A nanobody against a DUF2059 domain-containing protein

The surface this nanobody covered was built mostly from helices, with hydrophobic side chains lying among acidic ones, and it took in the target's N-terminal tail and a short loop. The target was a DUF2059 domain-containing protein from the Bacteria candidate phyla.

The target sequence: MDIDYSKIEAELVEELALAGLPQPKREELLGKMLEALLKRIFMDTMERLGEKGMTEYESLIETEPSEAAVGKFLEEHIPNYGAFVQDIVDQFKKDIKAVAA

The starting nanobody: QVQLQESGGGLVQPGGSLRLSCAASGFTRRPNSYGWFRQAPGKEREFVAASNRLIAITNYADSVKGRFTISTDNAKNTVYLQMNSLNSGDTAVYYCAANLRRISYVERPSSYDYWGQGTQVTVSS

In silico complex, binder last:
């Protein structure tokens, strides 16, 4: 699953009018927002898996699997995982925009 | 001792392809994220590609999207960067990086605790 962080950053700069910030501050803020997005994706993924799915996920992670193996597990338990992640990204952007307004 | 060792760099004609390898050794736990960065002379190190295995997410810099692919081979503890349709703007030293944190923003060099020594890629004009 590919996420275009550069596109998300550009959208956040425009929607939140961050161009007026000094570049070091703007980059710090964007970095924190993207870390929060990744945490949201992880939390929402675990919530969608449910208790049984989370238990199976943690068992898988204990084996130190490849990215591909994790991707296969997530797709099997969350059909169209890419679309699921994109929905989280879209909602995150809406939430950030609503708070700034 | 933890080590990341890049290989596969070299001289290539415009439009050509290369596959970089990054052999990881000495880790007590498999890194959760790998990244590729590059640095041209006189420029800052810039992000190229990264992956986070816990949520199966990959990221690419705009300048390489659609041309480069990051992948892993767990049996060999190796991370790859397949580079296609190379142009002179891709000339740089390429660095492999890794971190053990579960969740971090993978496009920042500061998010990575381990770095390789780099491999030179030169695209002749």
């Amino acid at each position: 699953m590919d996420i275009d962080y550069s596109k998300i950053e550009a959208e956040l700069v425009e929607e939140l009018a961050l161009a007026g910030l000094p570049q070091p501050k703007r980059e710090e803020l964007l970095g924190k927002m993207l870390e929060a997005l990744l945490k949201r994706i992880f939390m929402d993924t675990m919530e969608r898996l449910g208790e049984k799915g989370m238990t199976e996920y943690e068992s898988l992670i204990e084996t130190e699997p490849s990215e591909a193996a994790v991707g296969k597990f997530l797709e099997e338990h969350i059909p169209n995982y890419g679309a699921f992640v994109q929905d989280i990204v879209d909602q995150f952007k809406k939430d950030i925009k609503a708070v700034a307004a | 001792q933890v080590q990341l060792q890049e290989s596969g760099g070299g001289l290539v004609q415009p439009g050509g392809s290369l596959r970089l390898s990054c052999a990881a050794s000495g880790f007590t736990r498999r890194p959760n994220s790998y990244g590729w960065f590059r640095q041209a002379p006189g420029k800052e190190r810039e992000f190229v590609a990264a992956s986070n295995r816990l949520i199966a997410i990959t990221n690419y810099a705009d300048s390489v999207k659609g041309r480069f692919t990051i992948s892993t081979d767990n049996a060999k503890n190796t991370v790859y960067l397949q580079m296609n349709s190379l142009n002179s703007g891709d000339t740089a030293v390429y660095y492999c990086a890794a971190n053990l944190r579960r969740i971090s923003y993978v496009e920042r060099p500061s998010s990575y605790d381990y770095w390789g020594q780099g491999t030179q890629v030169t695209v002749s004009s």

Residues are numbered sequentially along each chain, not by an antibody scheme. All the structures and outcomes here were computed, with the interface judged from predictions rather than measurements.

At the start, the binder's CDR2 lay against the target's tail and hydrophobic residues such as Ile41, Phe42 and Val70. CDR3 reached target residues from Gly31 to Phe42, and CDR1 touched the loop at Glu64. Each trial began from the best design so far, and its substitutions were carried forward only if it improved on that design.

Trial 1 changed the binder's Ile55 to Leu, Asn59 to Arg and Tyr105 to Arg. On the target, Ile55 had touched Phe42 and Tyr81, Asn59 had touched Tyr5, and Tyr105 had covered Tyr5, Gly31, Leu34 and Glu35 while hydrogen bonding to Glu9. The substitutions were expected to leave the complex about as strong as before. The arginines formed salt bridges with target Glu9 and Glu28, perhaps just offsetting the lost aromatic packing and Tyr81 hydrogen bond.

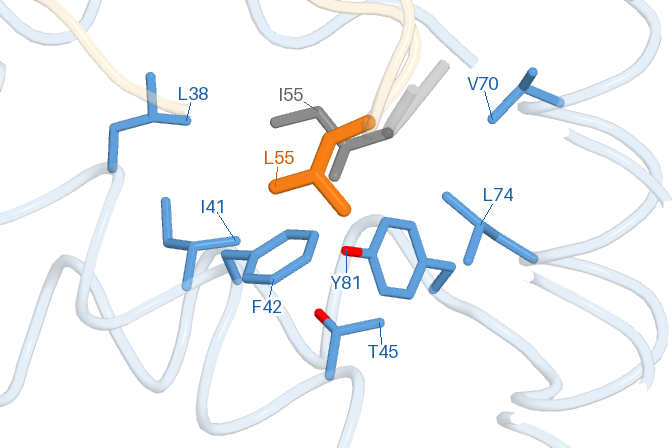
Ile55 to Leu near target Ile41, Phe42 and Tyr81, with the old side chain gray, the new one orange and target residues blue. Only one of the repeated predictions is pictured each time, with dashes for its possible hydrogen bonds; only those that persist from model to model count as bonds in the text.

Trial 2 combined Arg53 to Asn, Asn59 to Glu and Arg108 to Thr. The old residues had met the target at Glu64, Pro65 and Glu67, at Tyr5, and at Gly31, respectively. For this variant, the interface was predicted to bind far worse. No reliable pose emerged. Removing positive charge and adding negative charge probably suited this acidic surface poorly.

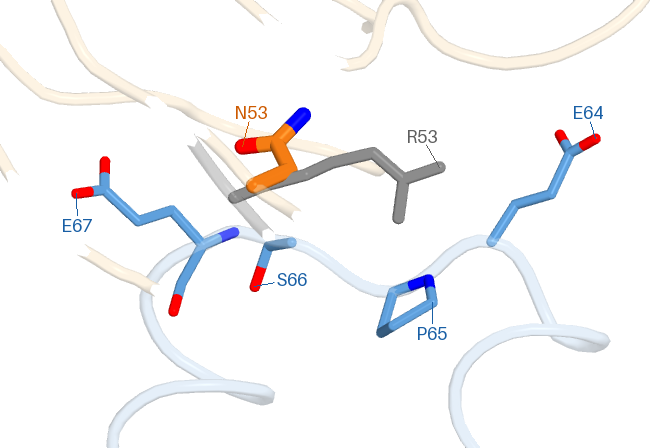
Arg53 to Asn, superposed on the earlier pose, beside target Glu64, Pro65 and Glu67.

Trial 3 changed Tyr105 to Phe, removing the hydroxyl that bonded to target Glu9. The variant was computed to bind about as strongly as the starting design. The ring still lay on target Tyr5, Gly31 and Leu34, so the hydrogen bond seemed dispensable.

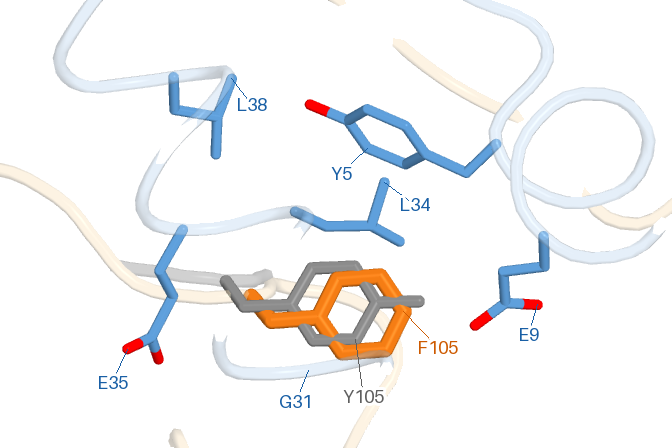
Tyr105 to Phe among target Tyr5, Glu9, Gly31 and Leu34.

Trial 4 paired Thr58 to Tyr with Ser104 to Ile. Thr58 had hydrogen bonded to target Met1, Asp2 and Ile3, while Ser104 grazed Glu35 and Leu38. With both in place, predicted binding fell. The pose was uncertain, leaving no contacts to explain the drop.

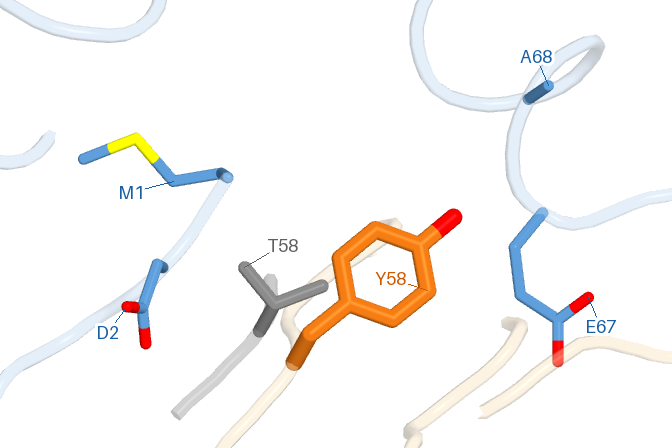
Thr58 to Tyr near target Met1, Asp2 and Glu67.

Trial 5 changed Ala56 to Lys and Ile57 to Met. Ala56 had rested on target Val70 with its backbone bonded to Met1, and Ile57 had touched Met1, Ile3 and Ile41. Modelled with the target, the variant seemed a much weaker binder. It found no dependable pose, possibly because a long, charged lysine could not fit the alanine's hydrophobic site.

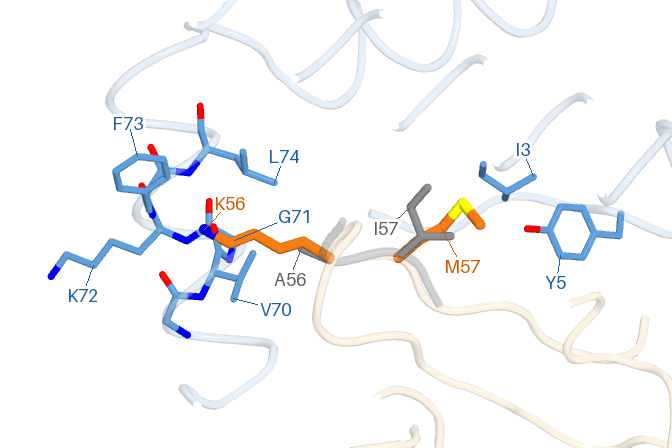
Ala56 to Lys and Ile57 to Met, superposed on the earlier pose, near target Ile3, Val70 and Leu74.

Trial 6 took Thr58 to Tyr alone, at the residue bonded to the target's tail. The binder bearing it was predicted to perform like the starting design. The backbone bonds to target Met1 and Ile3 survived, and the ring lay against Glu67. That suggested that Ser104 to Ile, alone or in combination, had caused the drop in trial 4.

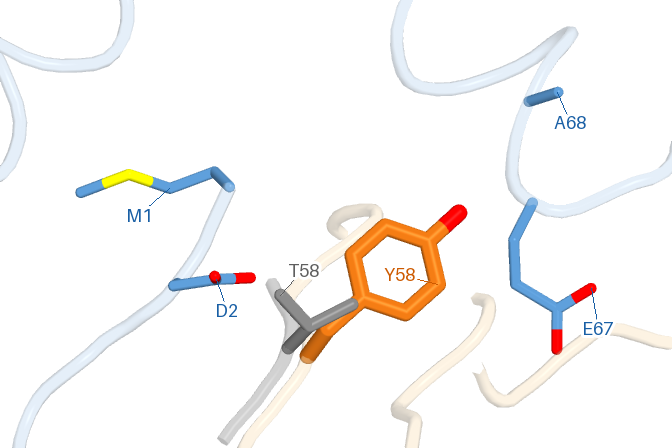
Thr58 to Tyr with target Met1, Asp2 and Glu67.

Trial 7 changed Val106 to Leu, where the valine had only brushed target Tyr5. This substitution was expected to strengthen the complex, and it was carried forward. The leucine made no consistent contact with the target, so the contacts did not explain the gain.

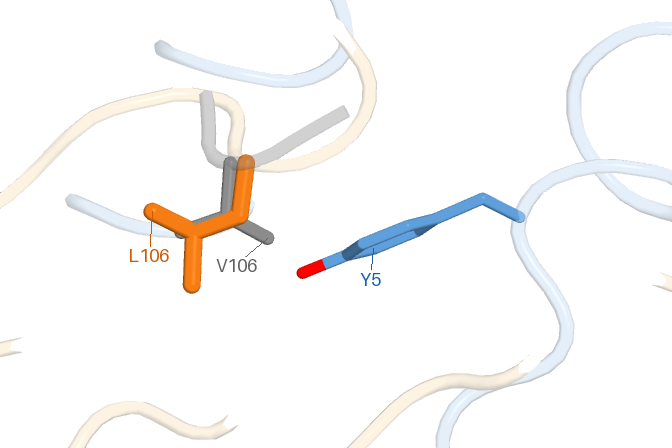
Val106 to Leu beside target Tyr5.

Trial 8 tried Leu106 to Thr and Pro109 to Glu, at positions with no lasting hold on the target. For this variant, the modelled interface bound much as before. Thr106 skimmed target Tyr5 and Glu109 made no stable contact, consistent with both lying at the margin.

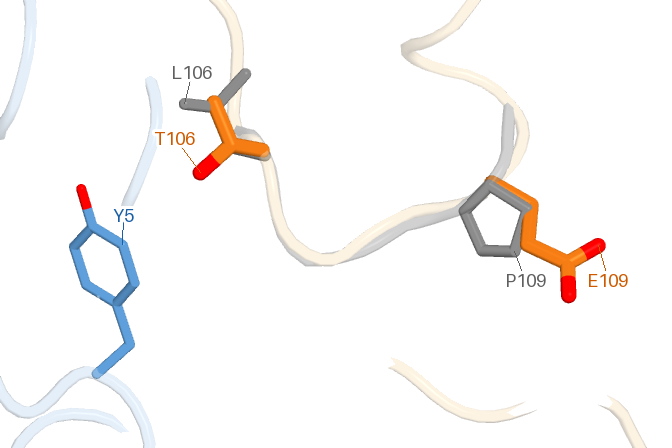
Leu106 to Thr and Pro109 to Glu, shown with target Tyr5.

Trial 9 combined Leu54 to Tyr and Tyr105 to Ala. Leu54 had touched target Ile61 and bonded through its backbone to Tyr57, while Tyr105 had contacted Tyr5, Glu9, Gly31 and Leu34. The variant was predicted to bind more strongly than the best design so far, and both substitutions joined Leu106. Tyr54 added packing against target Phe42, Ala105 kept only Gly31, and the binder's Asp62 gained a hydrogen bond to target Ser6. Either added packing or a slimmer CDR3 might have helped.

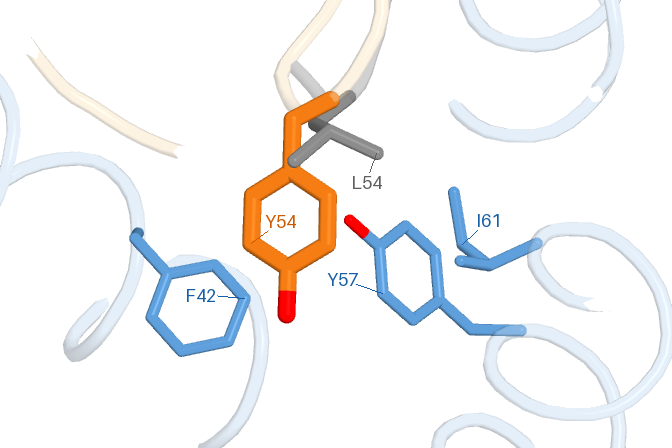
Leu54 to Tyr among target Phe42, Tyr57 and Ile61.

Trial 10 changed Asn59 to Phe and Glu107 to Tyr. Both had leaned on target Tyr5, with Glu107 also near the like-charged Glu9. With these in place, computed binding fell sharply. No trustworthy pose remained, and the paired rings may have crowded Tyr5, outweighing any relief of repulsion.

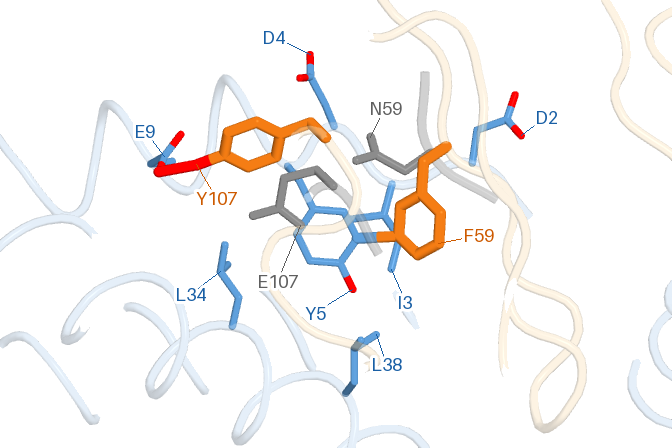
Asn59 to Phe and Glu107 to Tyr around target Tyr5, Glu9 and Leu34.

Trial 11 made Arg53 to Gln, Tyr54 to Met and Ala56 to Gly. Arg53 had engaged target Glu64, Pro65 and Glu67, Tyr54 had touched Phe42, Tyr57 and Ile61, and Ala56 had met Met1 and Val70. In the modelled complex, this appeared a far weaker binder. Gln53 made only glancing contacts, Met54 lost target Ile61, Gly56 lost Val70, and CDR1 lost its salt bridges to Glu64. The losses probably added up.

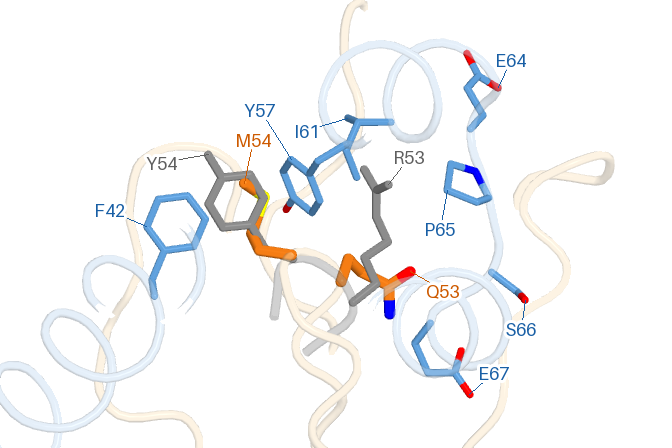
Arg53 to Gln and Tyr54 to Met near target Phe42, Ile61, Glu64 and Glu67.

Trial 12 reverted Tyr54 to Leu, removing the ring that lay on target Phe42 and Ile61. The binder bearing leucine was predicted to match the best design so far. Leu54 held Ile61, and the binder's Ile55 regained its backbone bond to target Tyr81. Trial 9's gain therefore seemed to owe more to Tyr105 to Ala.

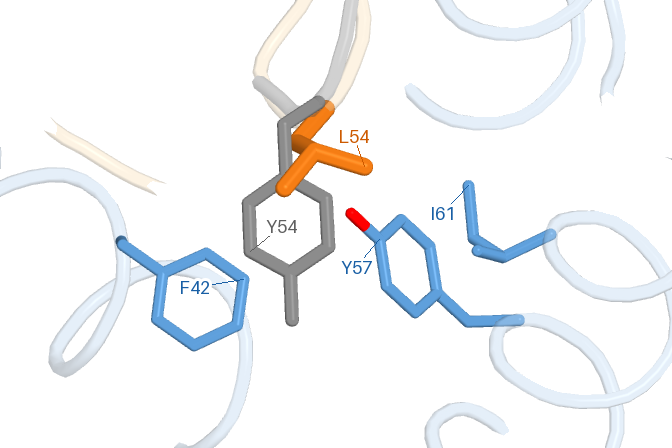
Tyr54 to Leu among target Phe42, Tyr57 and Ile61.

Trial 13 brought together Asn52 to Ile, Tyr54 to Leu and Leu106 to Thr. Asn52 had scarcely reached target Glu67, Tyr54 had covered Phe42 and Ile61, and Leu106 in this design rested on Tyr5. The set was expected to strengthen the complex, and it was carried forward alongside Ala105. Ile52 now packed against target Leu38, although CDR1 lost its salt bridges to Glu64. Since the other substitutions had appeared in neutral trials, this hydrophobic contact was the likeliest cause, though it was never tested alone.

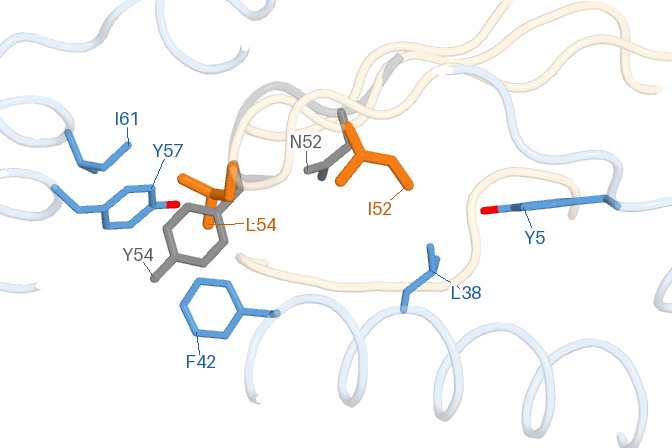
Asn52 to Ile and Tyr54 to Leu near target Leu38, Phe42 and Ile61.

Trial 14 changed Ala56 to Val, Thr58 to Glu and Arg102 to Lys. Ala56 had touched target Val70, Ala56 and Thr58 had paired with the tail's backbone, and Arg102 had formed a salt bridge with target Glu58. The variant's interface was predicted to bind far worse. Its pose was unresolved, but crowding at Val70 or repulsion from target Asp2 and Glu67 was plausible.

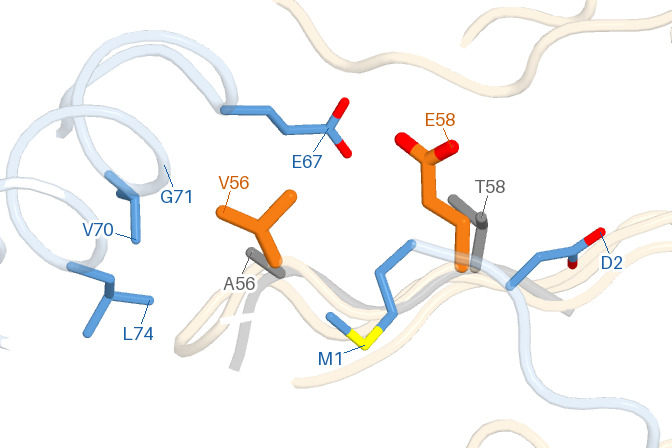
Ala56 to Val and Thr58 to Glu near target Asp2, Glu67 and Val70.

Trial 15 tried Arg30 to Ser, Ala105 to Tyr and Thr106 to Val. Arg30 had contacted target Glu64, while the others lightly touched Gly31, Glu35, Leu38 and Tyr5. The variant was computed to bind about as strongly as the best design so far. Ser30 hydrogen bonded to Glu64 and Tyr105 recovered its original contacts, while the binder's Arg102 lost its salt bridge. Any advantage of Ala105 thus seemed to depend on context, or was offset here.

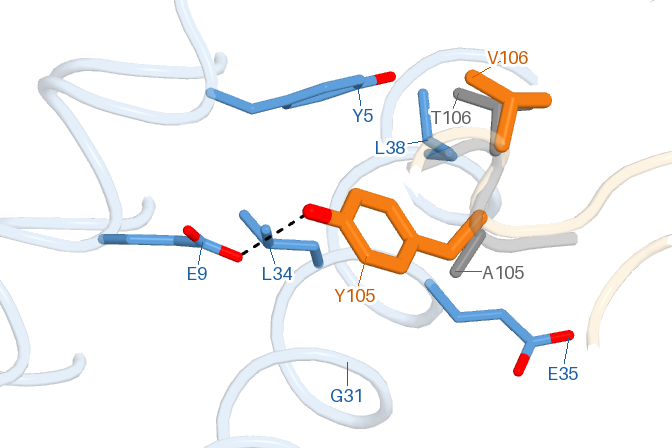
Ala105 to Tyr and Thr106 to Val near target Tyr5, Glu9 and Leu34.

Trial 16 changed Ser104 to Gly, at a residue just grazing target Glu35 and Leu38. With glycine in place, predicted binding fell. Those light contacts persisted, but the binder's Arg102 lost its salt bridge to target Glu58. Taken with trial 4, this hinted that serine supported the shape of CDR3, with glycine too flexible and isoleucine too bulky.

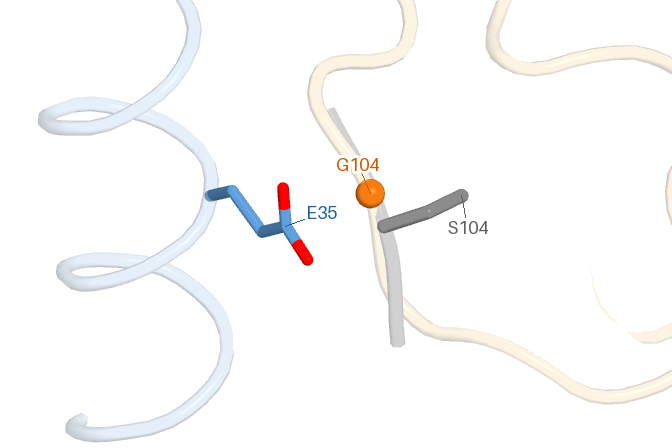
Ser104 to Gly beside target Glu35.

Trial 17 paired Leu54 to Val with Thr58 to Ala. Leu54 had contacted target Tyr57 and Ile61, and Thr58 had paired with Met1 and Ile3. Modelled with the target, the variant looked a weaker binder. The backbone bonds held, but the shorter valine no longer packed on Ile61, a possible source of the loss.

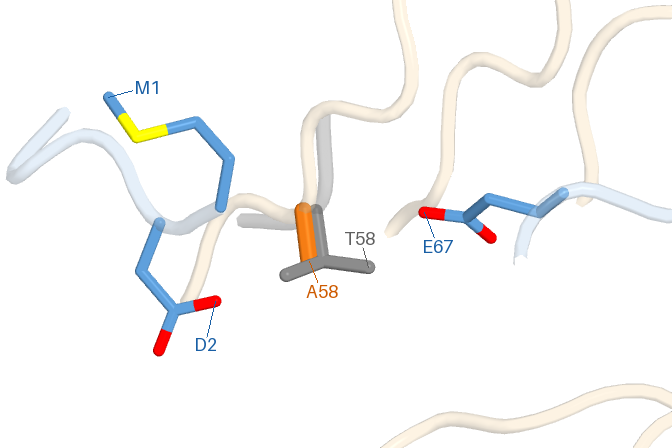
Thr58 to Ala near target Met1, Asp2 and Glu67.

Trial 18 changed Arg29 to Tyr and Ile55 to Lys. Arg29 had brushed target Glu64, while Ile55 lay against Ile41 and Phe42 and bonded to Tyr81. The binder bearing both was predicted to fall far short of the best design so far. No credible pose was found, perhaps because a charge had entered a hydrophobic site.

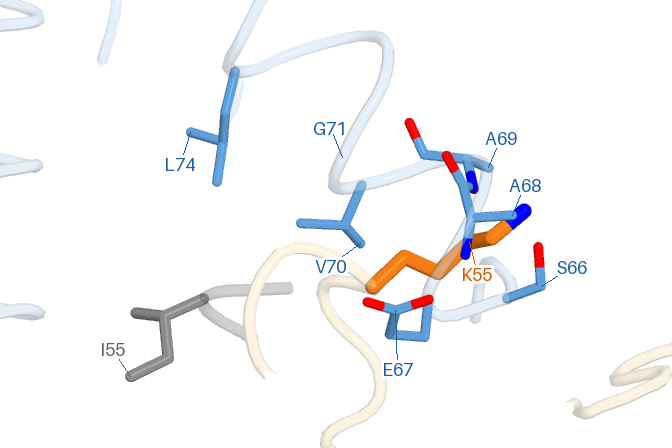
Ile55 to Lys, superposed on the earlier pose, near target Glu67, Val70 and Leu74.

Trial 19 combined Leu54 to Arg, Arg102 to Tyr and Ile103 to Leu. Leu54 had touched target Tyr57 and Ile61, Arg102 had paired with Glu58, and Ile103 had covered Leu38, Lys39 and Phe42. The substitutions were expected to weaken the complex. Arg54 and Leu103 kept their predecessors' contacts, while Tyr102 traded the salt bridge for packing on Phe42. That trade may have hurt, although trial 15 had lost the same bridge without a net cost.

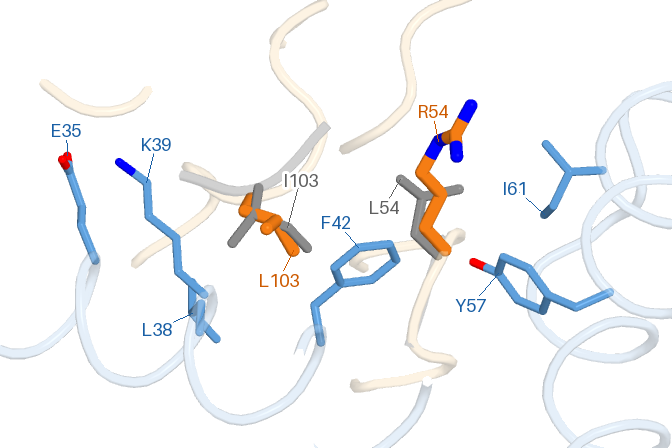
Leu54 to Arg and Ile103 to Leu near target Leu38, Phe42 and Ile61.

The best design overall came from trial 13. It differed from the start by Asn52 to Ile, Tyr105 to Ala and Val106 to Thr, and was predicted to bind far better, with a confidently modelled interface.

Its sequence: QVQLQESGGGLVQPGGSLRLSCAASGFTRRPNSYGWFRQAPGKEREFVAASIRLIAITNYADSVKGRFTISTDNAKNTVYLQMNSLNSGDTAVYYCAANLRRISATERPSSYDYWGQGTQVTVSS

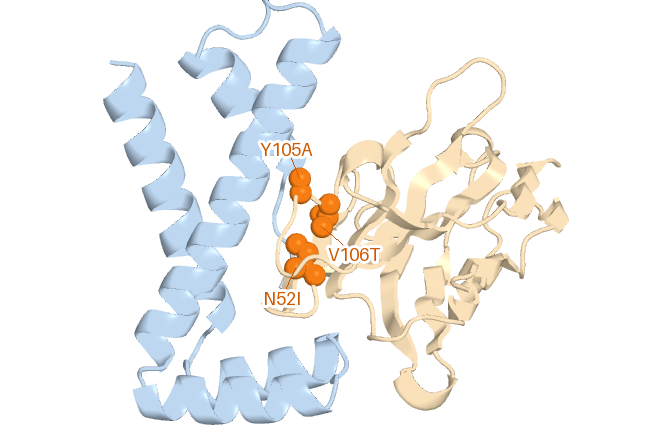
The final complex, with the target pale blue, the binder pale orange and the side chains that differ from the start as orange spheres.

Against this target, the predictions favored a hydrophobic CDR2 anchored by its backbone. That meant the binder's Ile52 on target Leu38, Leu or Tyr at 54 reaching Ile61, an aliphatic residue at 55 against Ile41 and Phe42, a small Ala56 on Val70, and Ile57 against Ile3. Binder positions 56 and 58 paired with the backbone of the target's tail, and 58 accepted Thr or Tyr. In CDR3, Ile103 covered target Leu38 and Phe42, and Ser104 was best retained, while 105 and 106 were more forgiving.

Around that core, the predictions favored keeping the binder's Arg53, Arg102 and Arg108 facing the target's glutamates, although extra salt bridges did not guarantee a gain. They argued against lysine at 55 or 56, any resizing of Ala56, glutamate at 58 or 59, and paired aromatics at 59 and 107. Those warnings all came from combined substitutions, so each remained an inference about the individual position.